Mutating a minibinder against a histidine kinase domain

The target was a signal transduction histidine kinase dimerisation/phosphoacceptor domain-containing protein from Acidobacteriota.

Target sequence: MELEPISRKAYAFAEIKSKSGIPWRGAIISHRLETPFDSIESALEYMNLLLEATRESQEQVETEIVRTDSRLARRKQALQLVSHKLAKLSSHIATSRCILNDLRMLRRLLLEERKPPEDPSIA

Starting minibinder: SEEEEARRIAREVAEEVEEEAERSGMGGRSRKKLKALAELAVLAAESGDPELVEILFIVIYFFLRRRR

The predicted pose of the binder on its target:
Amino acid sequence: MELEPISRKAYAFAEIKSKSGIPWRGAIISHRLETPFDSIESALEYMNLLLEATRESQEQVETEIVRTDSRLARRKQALQLVSHKLAKLSSHIATSRCILNDLRMLRRLLLEERKPPEDPSIA
Amino acid sequence: SEEEEARRIAREVAEEVEEEAERSGMGGRSRKKLKALAELAVLAAESGDPELVEILFIVIYFFLRRRR
Repeated sequence: MELEPISRKAYAFAEIKSKSGIPWRGAIISHRLETPFDSIESALEYMNLLLEATRESQEQVETEIVRTDSRLARRKQALQLVSHKLAKLSSHIATSRCILNDLRMLRRLLLEERKPPEDPSIA
Repeated sequence: SEEEEARRIAREVAEEVEEEAERSGMGGRSRKKLKALAELAVLAAESGDPELVEILFIVIYFFLRRRR
């Protein structure tokens, strides 16, 4: 598969959504989802994969910005906007990861609270 | 409908991404990253979040471009 077809489909998808006027967000939020979030641990790994990939893509965008001729100001500005959006996405993923870690620690505390405390001074 | 067409496009892109990973012999963690991106794009399309879909396609594009 060539990279250009993916970009073309992404652009076409965005144009379709812009023209349709369909309020997609409200209609789908309650949809059942088959996702890698069956456990906190699998969700953390999923977030790690997304974060790494987003950062790698951002590095490529920054490379393209440097390589873009200064006379192509509109292209350079578009790439800078992309870089900004990817930085925001990375920040959201990192925050989600922190929240998941907090939930994992809380789950551990709650589960250990239900177990009898181990008393190694007696054993 | 336009909603169904958007979901179909996202699924087609996800399939094309997986085919490219297999064709290029991509494996290991890079393949897992690409799979995660594609799956999230499909979920975003099904959830009616076109801005997220667009961002994820952009991530996929530059992710693959970096590997070239």

All structures and binding effects described here were computed, and none was measured.

The first candidate carried V13T, E51V, F63M and R66Q, and scored far below the starting design, which remained the parent. The binder's Phe63 had rested on target Ala53 and Glu56, while its Arg66 formed a salt bridge with Glu59. Losing an aromatic ring and a charge together may have weakened helix 3's hold, but no reliable pose emerged to show this.

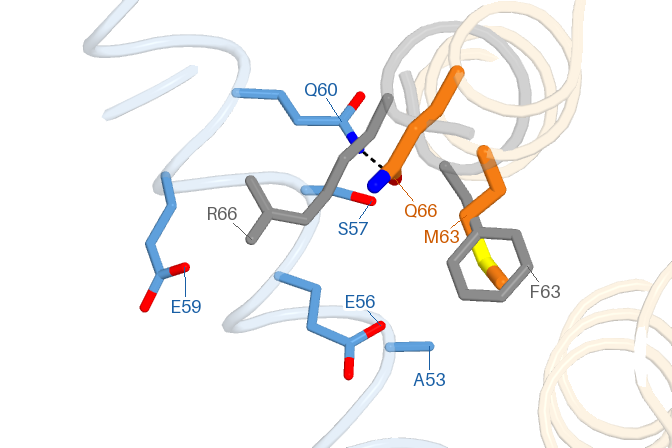
R66Q and F63M near target Ala53, Glu56, Ser57, Glu59 and Gln60, with old side chains in gray, new ones in orange and target residues in blue. Here and below, any dashes link polar atoms that lie close in one sampled model; the text goes by what most predictions agree on, which may be fewer bonds.

E16K, L40F, P50S and Y61L together were computed to be strongly unfavorable. On binder helix 1, the charge reversal at position 16 removed a salt bridge to target Lys9, and the new lysine only grazed Ile16. Phe40 reached target Met47 but lost the backbone hydrogen bond to Tyr46, while Ser50 and Leu61 held no steady contacts. The binder shifted, and the cost could not be assigned to one mutation.

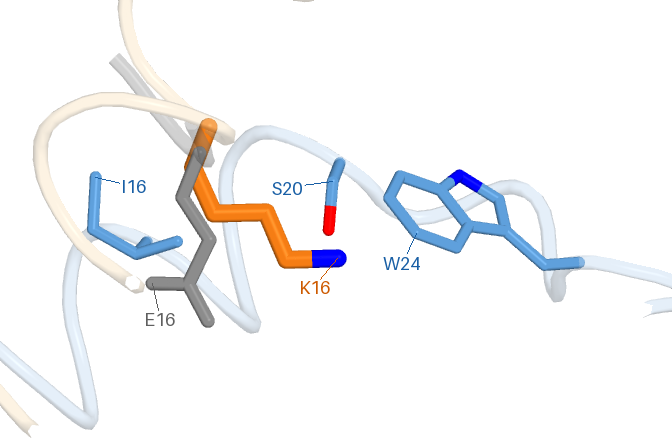
E16K near target Ile16, Ser20 and Trp24, with the parent overlaid on the new pose.

The pair E16N and Y61F also scored far below the parent. The binder adopted a different pose, its residue 16 moving from target Lys9 to Trp24 and its residue 61 from Leu3 to Lys9. Such wholesale rearrangement said little about either side chain.

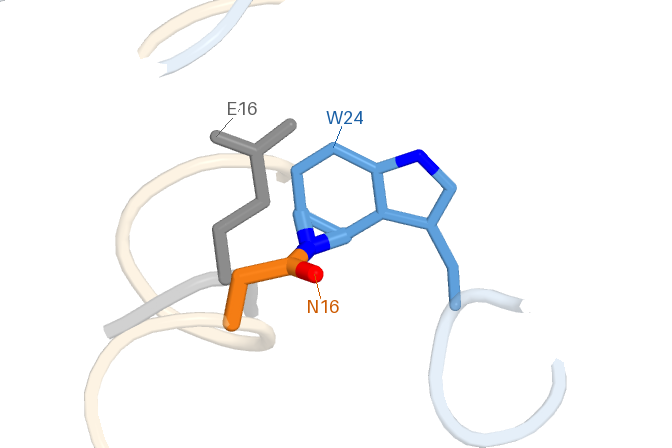
E16N beside target Trp24, with the parent overlaid on the new pose.

L40M with V59I was expected to hurt. The binder's Met40 kept leucine's contacts and added packing on target Tyr46, and Ile59 gained Ala53, Thr54 and Leu86. Yet binder Phe63 lost its packing on Ala53 and Glu56, and Lys33 also left Ala53. A larger residue at 59 may have made its contacts at its neighbors' expense.

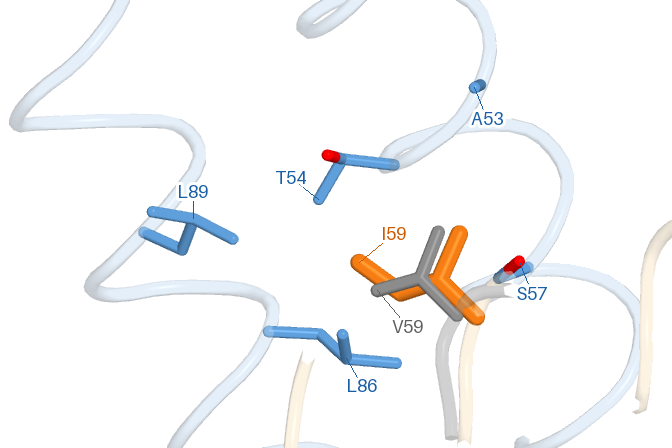
V59I among target Ala53, Thr54, Ser57, Leu86 and Leu89.

A candidate combining E16S, R23M, F62L and L64A scored well below the parent, by a large margin. It could not be placed confidently on the target. The binder's Phe62 had spanned target Ser57, Gln60, Val61 and Leu79, a broad patch that leucine might cover poorly, although the side chains that touched target Lys9 and Leu3 were shortened too.

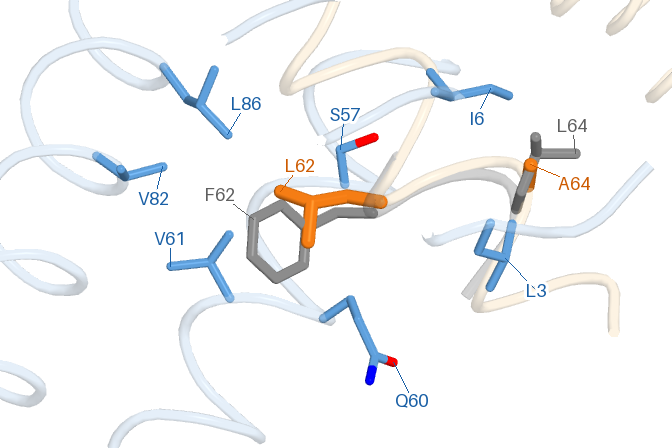
F62L and L64A modelled on the parent's pose, near target Leu3, Ile6, Ser57, Gln60, Val61, Val82 and Leu86.

E5W, R23A, L43Q and A45S scored about level with the parent and were not kept. Binder positions 5 and 45 let go of target Ile16 and Phe13, and Gln43 merely brushed Arg32. As the pose shifted, the tip of helix 1 also left target Ser20 and Trp24, while binder Phe62 gained Glu64. The helix 1 contacts that were lost therefore seemed dispensable.

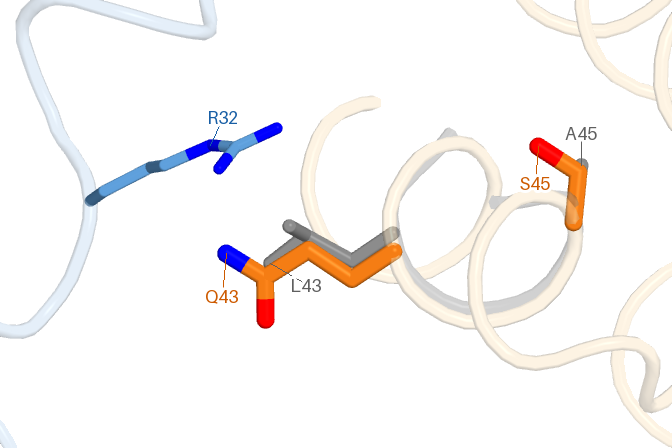
L43Q and A45S with target Arg32, the parent overlaid on the new pose.

V17L and K33R were expected to hurt badly. The binder's Lys33, on helix 2, had lain across target Leu49 and Ala53 and paired with both Glu52 and Glu56. Arginine keeps the charge, but its broad head may not have fitted there. Alternatively, enlarging Val17, which scarcely met the target, may have disturbed the binder itself. With no dependable pose, the question stayed open.

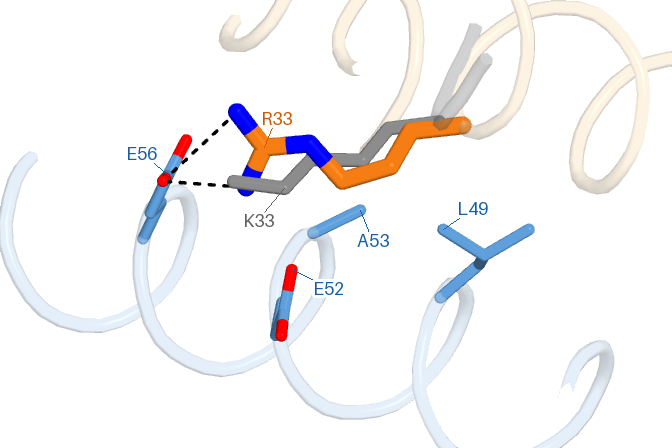
K33R near target Leu49, Glu52, Ala53 and Glu56.

The set E16D, E20K, G48V and F63R was computed to be highly unfavorable. No convincing complex formed. Arginine replaced the binder ring that had covered target Ala53, and valine replaced a loop glycine whose backbone was hydrogen-bonded to that of target Arg25. Glycine allows turns that valine resists, so either change could have mattered.

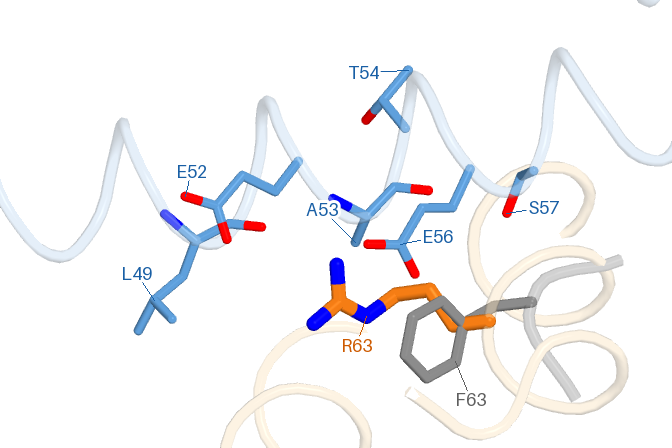
F63R modelled on the parent's pose, near target Leu49, Glu52, Ala53, Thr54, Glu56 and Ser57.

I9W, A36L, A45L and E46V likewise scored far below the parent. The binder's Ala36 had sat against target Tyr46 and Leu49, close enough for a backbone hydrogen bond to the tyrosine. Leucine could have wedged the helices apart there, but positions 9 and 45 also grew, and the pose was too uncertain to locate the problem.

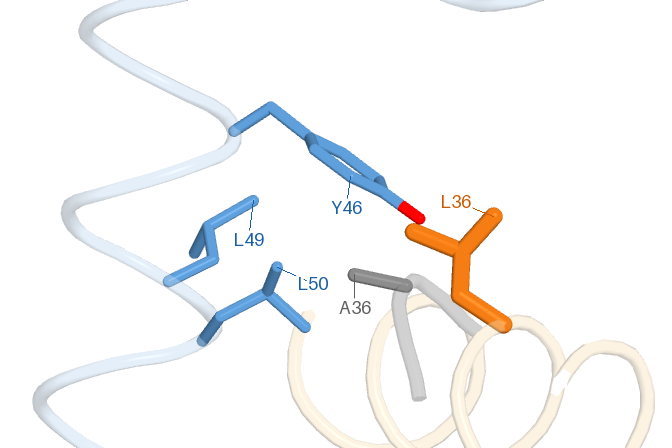
A36L modelled on the parent's pose, against target Tyr46, Leu49 and Leu50.

E2L, I9V, E12M and E16R, all on helix 1, were computed to be roughly neutral, and the parent stayed. None of the new residues held a steady target contact, and both salt bridges to target Lys9 disappeared as the binder shifted. This suggested that losing Glu16 was not enough to explain the earlier setbacks.

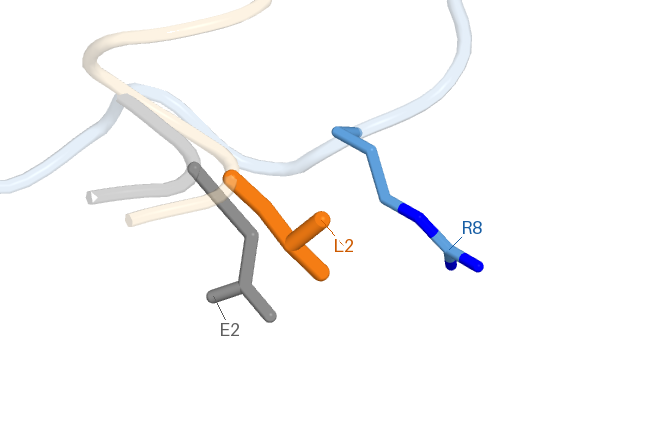
E2L near target Arg8, with the parent overlaid on the new pose.

I55L with R65K scored above the parent and took its place. On helix 3, the binder's Ile55 had touched only target Leu89, whereas leucine also reached Lys85 and Leu86. Lys65 preserved arginine's salt bridge to target Glu64. The pose shifted, bringing binder Phe62 onto Glu64 and taking helix 1 off Ile16 and Ser20. Leucine's wider hydrophobic contact was a plausible source of the gain, though neither mutation was tested alone.

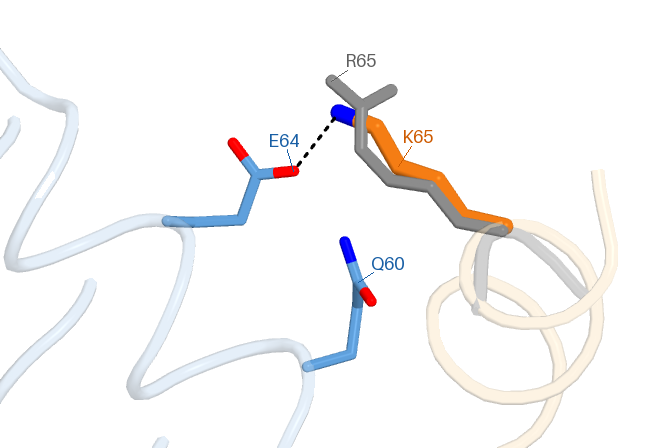
R65K beside target Gln60 and Glu64, with the previous parent overlaid on the new pose.

On that background, V17A, K32R, F57R and V59A were computed to be favorable, and this candidate became the parent. The binder's Arg32 kept lysine's packing on target Leu49 and added a salt bridge to Glu45. Ala59 retained the backbone hydrogen bond to target Ser57, Arg57 gave up phenylalanine's contact with Phe13, and Ala17 remained off the interface. The extra charge pair and the smaller residue at 59 may both have helped as the pose adjusted.

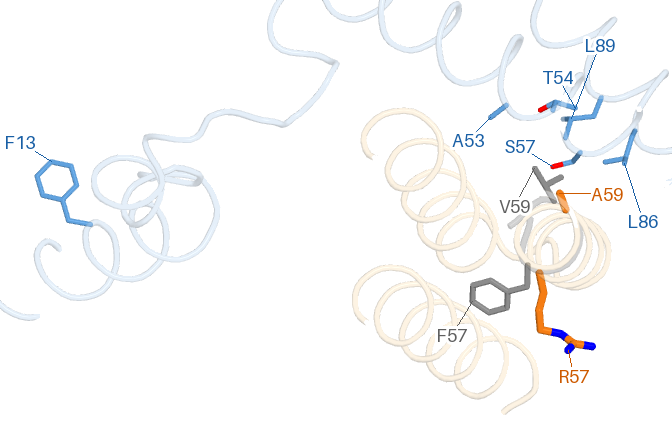
V59A and F57R with target Phe13, Ala53, Thr54, Ser57, Leu86 and Leu89.

R32L, E39L, L55Y and F63H scored below the new parent. The binder's Leu32 still touched target Leu49 but could not pair with Glu45. Tyr55 traded target Leu86 and Leu89 for Val82, and His63 only skimmed Glu56 and Ser57 where phenylalanine had packed on Ala53 and Glu56. Leu39 gained packing on target Trp24, Pro36 and Tyr46, apparently too little to compensate.

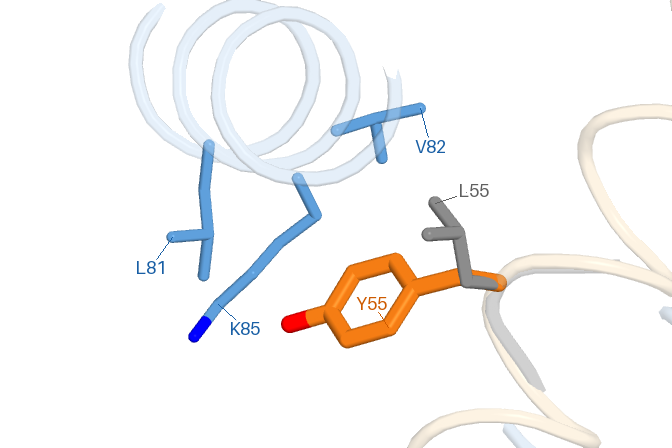
L55Y near target Leu81, Val82 and Lys85, with the parent overlaid on the new pose.

L37I, A59L, F62L and K65I were expected to hurt considerably. The binder's Ile37 stayed on target Ala53, but Leu62 kept only Val61 from phenylalanine's broad patch, and Ile65 lost the salt bridge to Glu64. Leu59 reached target Leu86 but lacked the hydrogen bond to Ser57. Binder Phe63 again came off Ala53 and Glu56, as it had with isoleucine at 59, reinforcing the suspicion that bulk there displaced it.

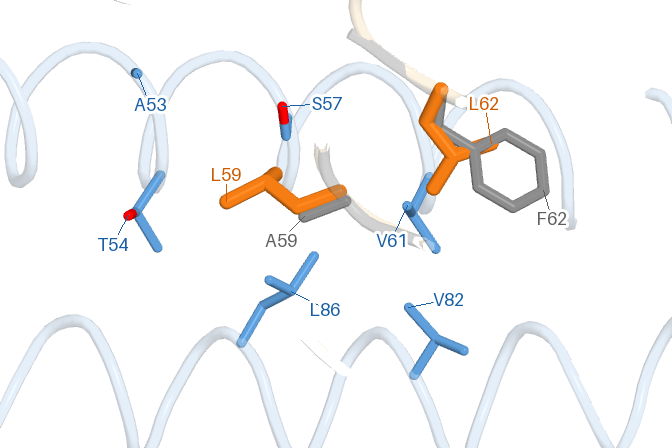
F62L and A59L near target Ala53, Thr54, Ser57, Val61, Val82 and Leu86, with the parent overlaid on the new pose.

E16A and R29E scored much the same as the parent and were set aside. Binder position 16 was already out of contact. Arg29, however, had formed salt bridges with target Glu45 and Glu52, and its replacement put a negative charge near Glu52. The pose shifted, but the contacts did not explain why this reversal was tolerated.

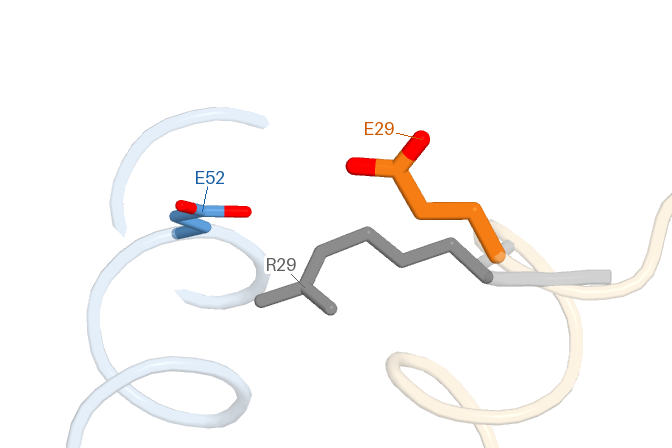
R29E beside target Glu52, with the parent overlaid on the new pose.

K35R, E39I, L55I and L56A were expected neither to help nor to hurt, so the parent was retained. The binder's Ile39 packed on target Pro36 and Tyr46, which glutamate had hardly reached. Meanwhile Ile55 kept only target Lys85, Ala56 lost a faint contact with Leu89, and Arg35 approached the like-charged target Arg32. Gains and losses may have cancelled.

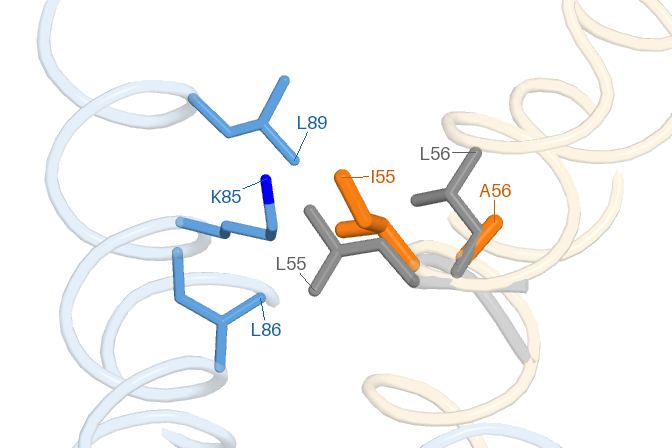
L55I and L56A near target Lys85, Leu86 and Leu89, with the parent overlaid on the new pose.

K33A, A36M, E39D and E51L were computed to be very unfavorable. No trustworthy pose was found. Alanine at binder position 33 could not pair with target Glu52 and Glu56, and methionine added bulk where Ala36 had fitted against Tyr46 and Leu50. Either could have unseated helix 2.

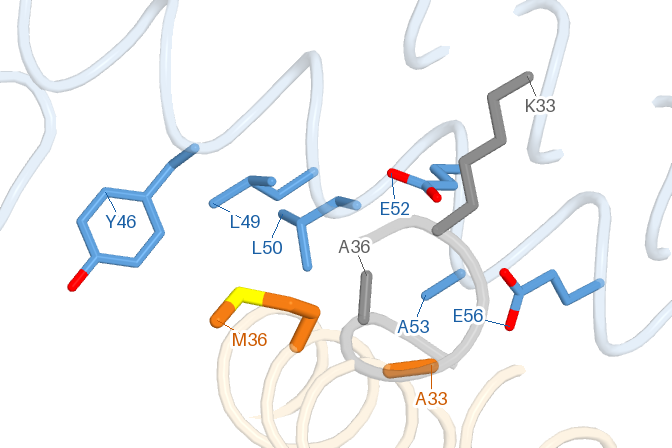
A36M and K33A near target Tyr46, Leu49, Leu50, Glu52, Ala53 and Glu56.

The best design carried I55L and R65K, followed by V17A, K32R, F57R and V59A. It scored above the starting design and had a confidently predicted interface.

Final minibinder: SEEEEARRIAREVAEEAEEEAERSGMGGRSRRKLKALAELAVLAAESGDPELVELLRIAIYFFLKRRR

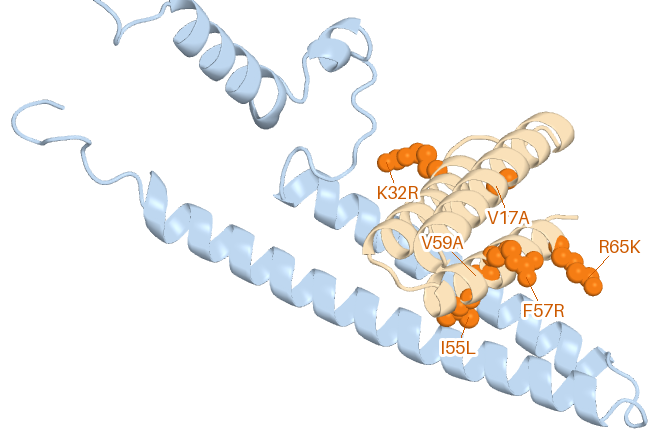
The final complex, with the target in pale blue, the binder in pale orange and side chains that differ from the start as orange spheres.

For this target, the predictions favored an interface carried by binder helices 2 and 3, with no steady contacts from helix 1. Positive side chains faced a row of target glutamates: Arg32 met Glu45, Lys33 met Glu52 and Glu56, Lys65 met Glu64, and Arg66 met Glu56 and Glu59. Arg29 joined in but appeared replaceable. Hydrophobic packing came from binder Leu37 and Leu40 on target Ala53 and Leu50, Leu55 on Lys85, Leu86 and Leu89, and Ile58 on Val82. The binder's Phe62 covered the patch around target Val61 and Leu79, and its Phe63 lay on Ala53 and Glu56. Alanine suited binder positions 36 and 59, where the backbone came within hydrogen-bonding reach of target Tyr46 and Ser57.

The predictions disfavored candidates that enlarged either alanine site, replaced either of those phenylalanines, changed Lys33 or Leu40, or removed the charge at 32, 65 or 66. Because mutations always came in groups, these preferences remain inferences from recurring patterns and modelled contacts.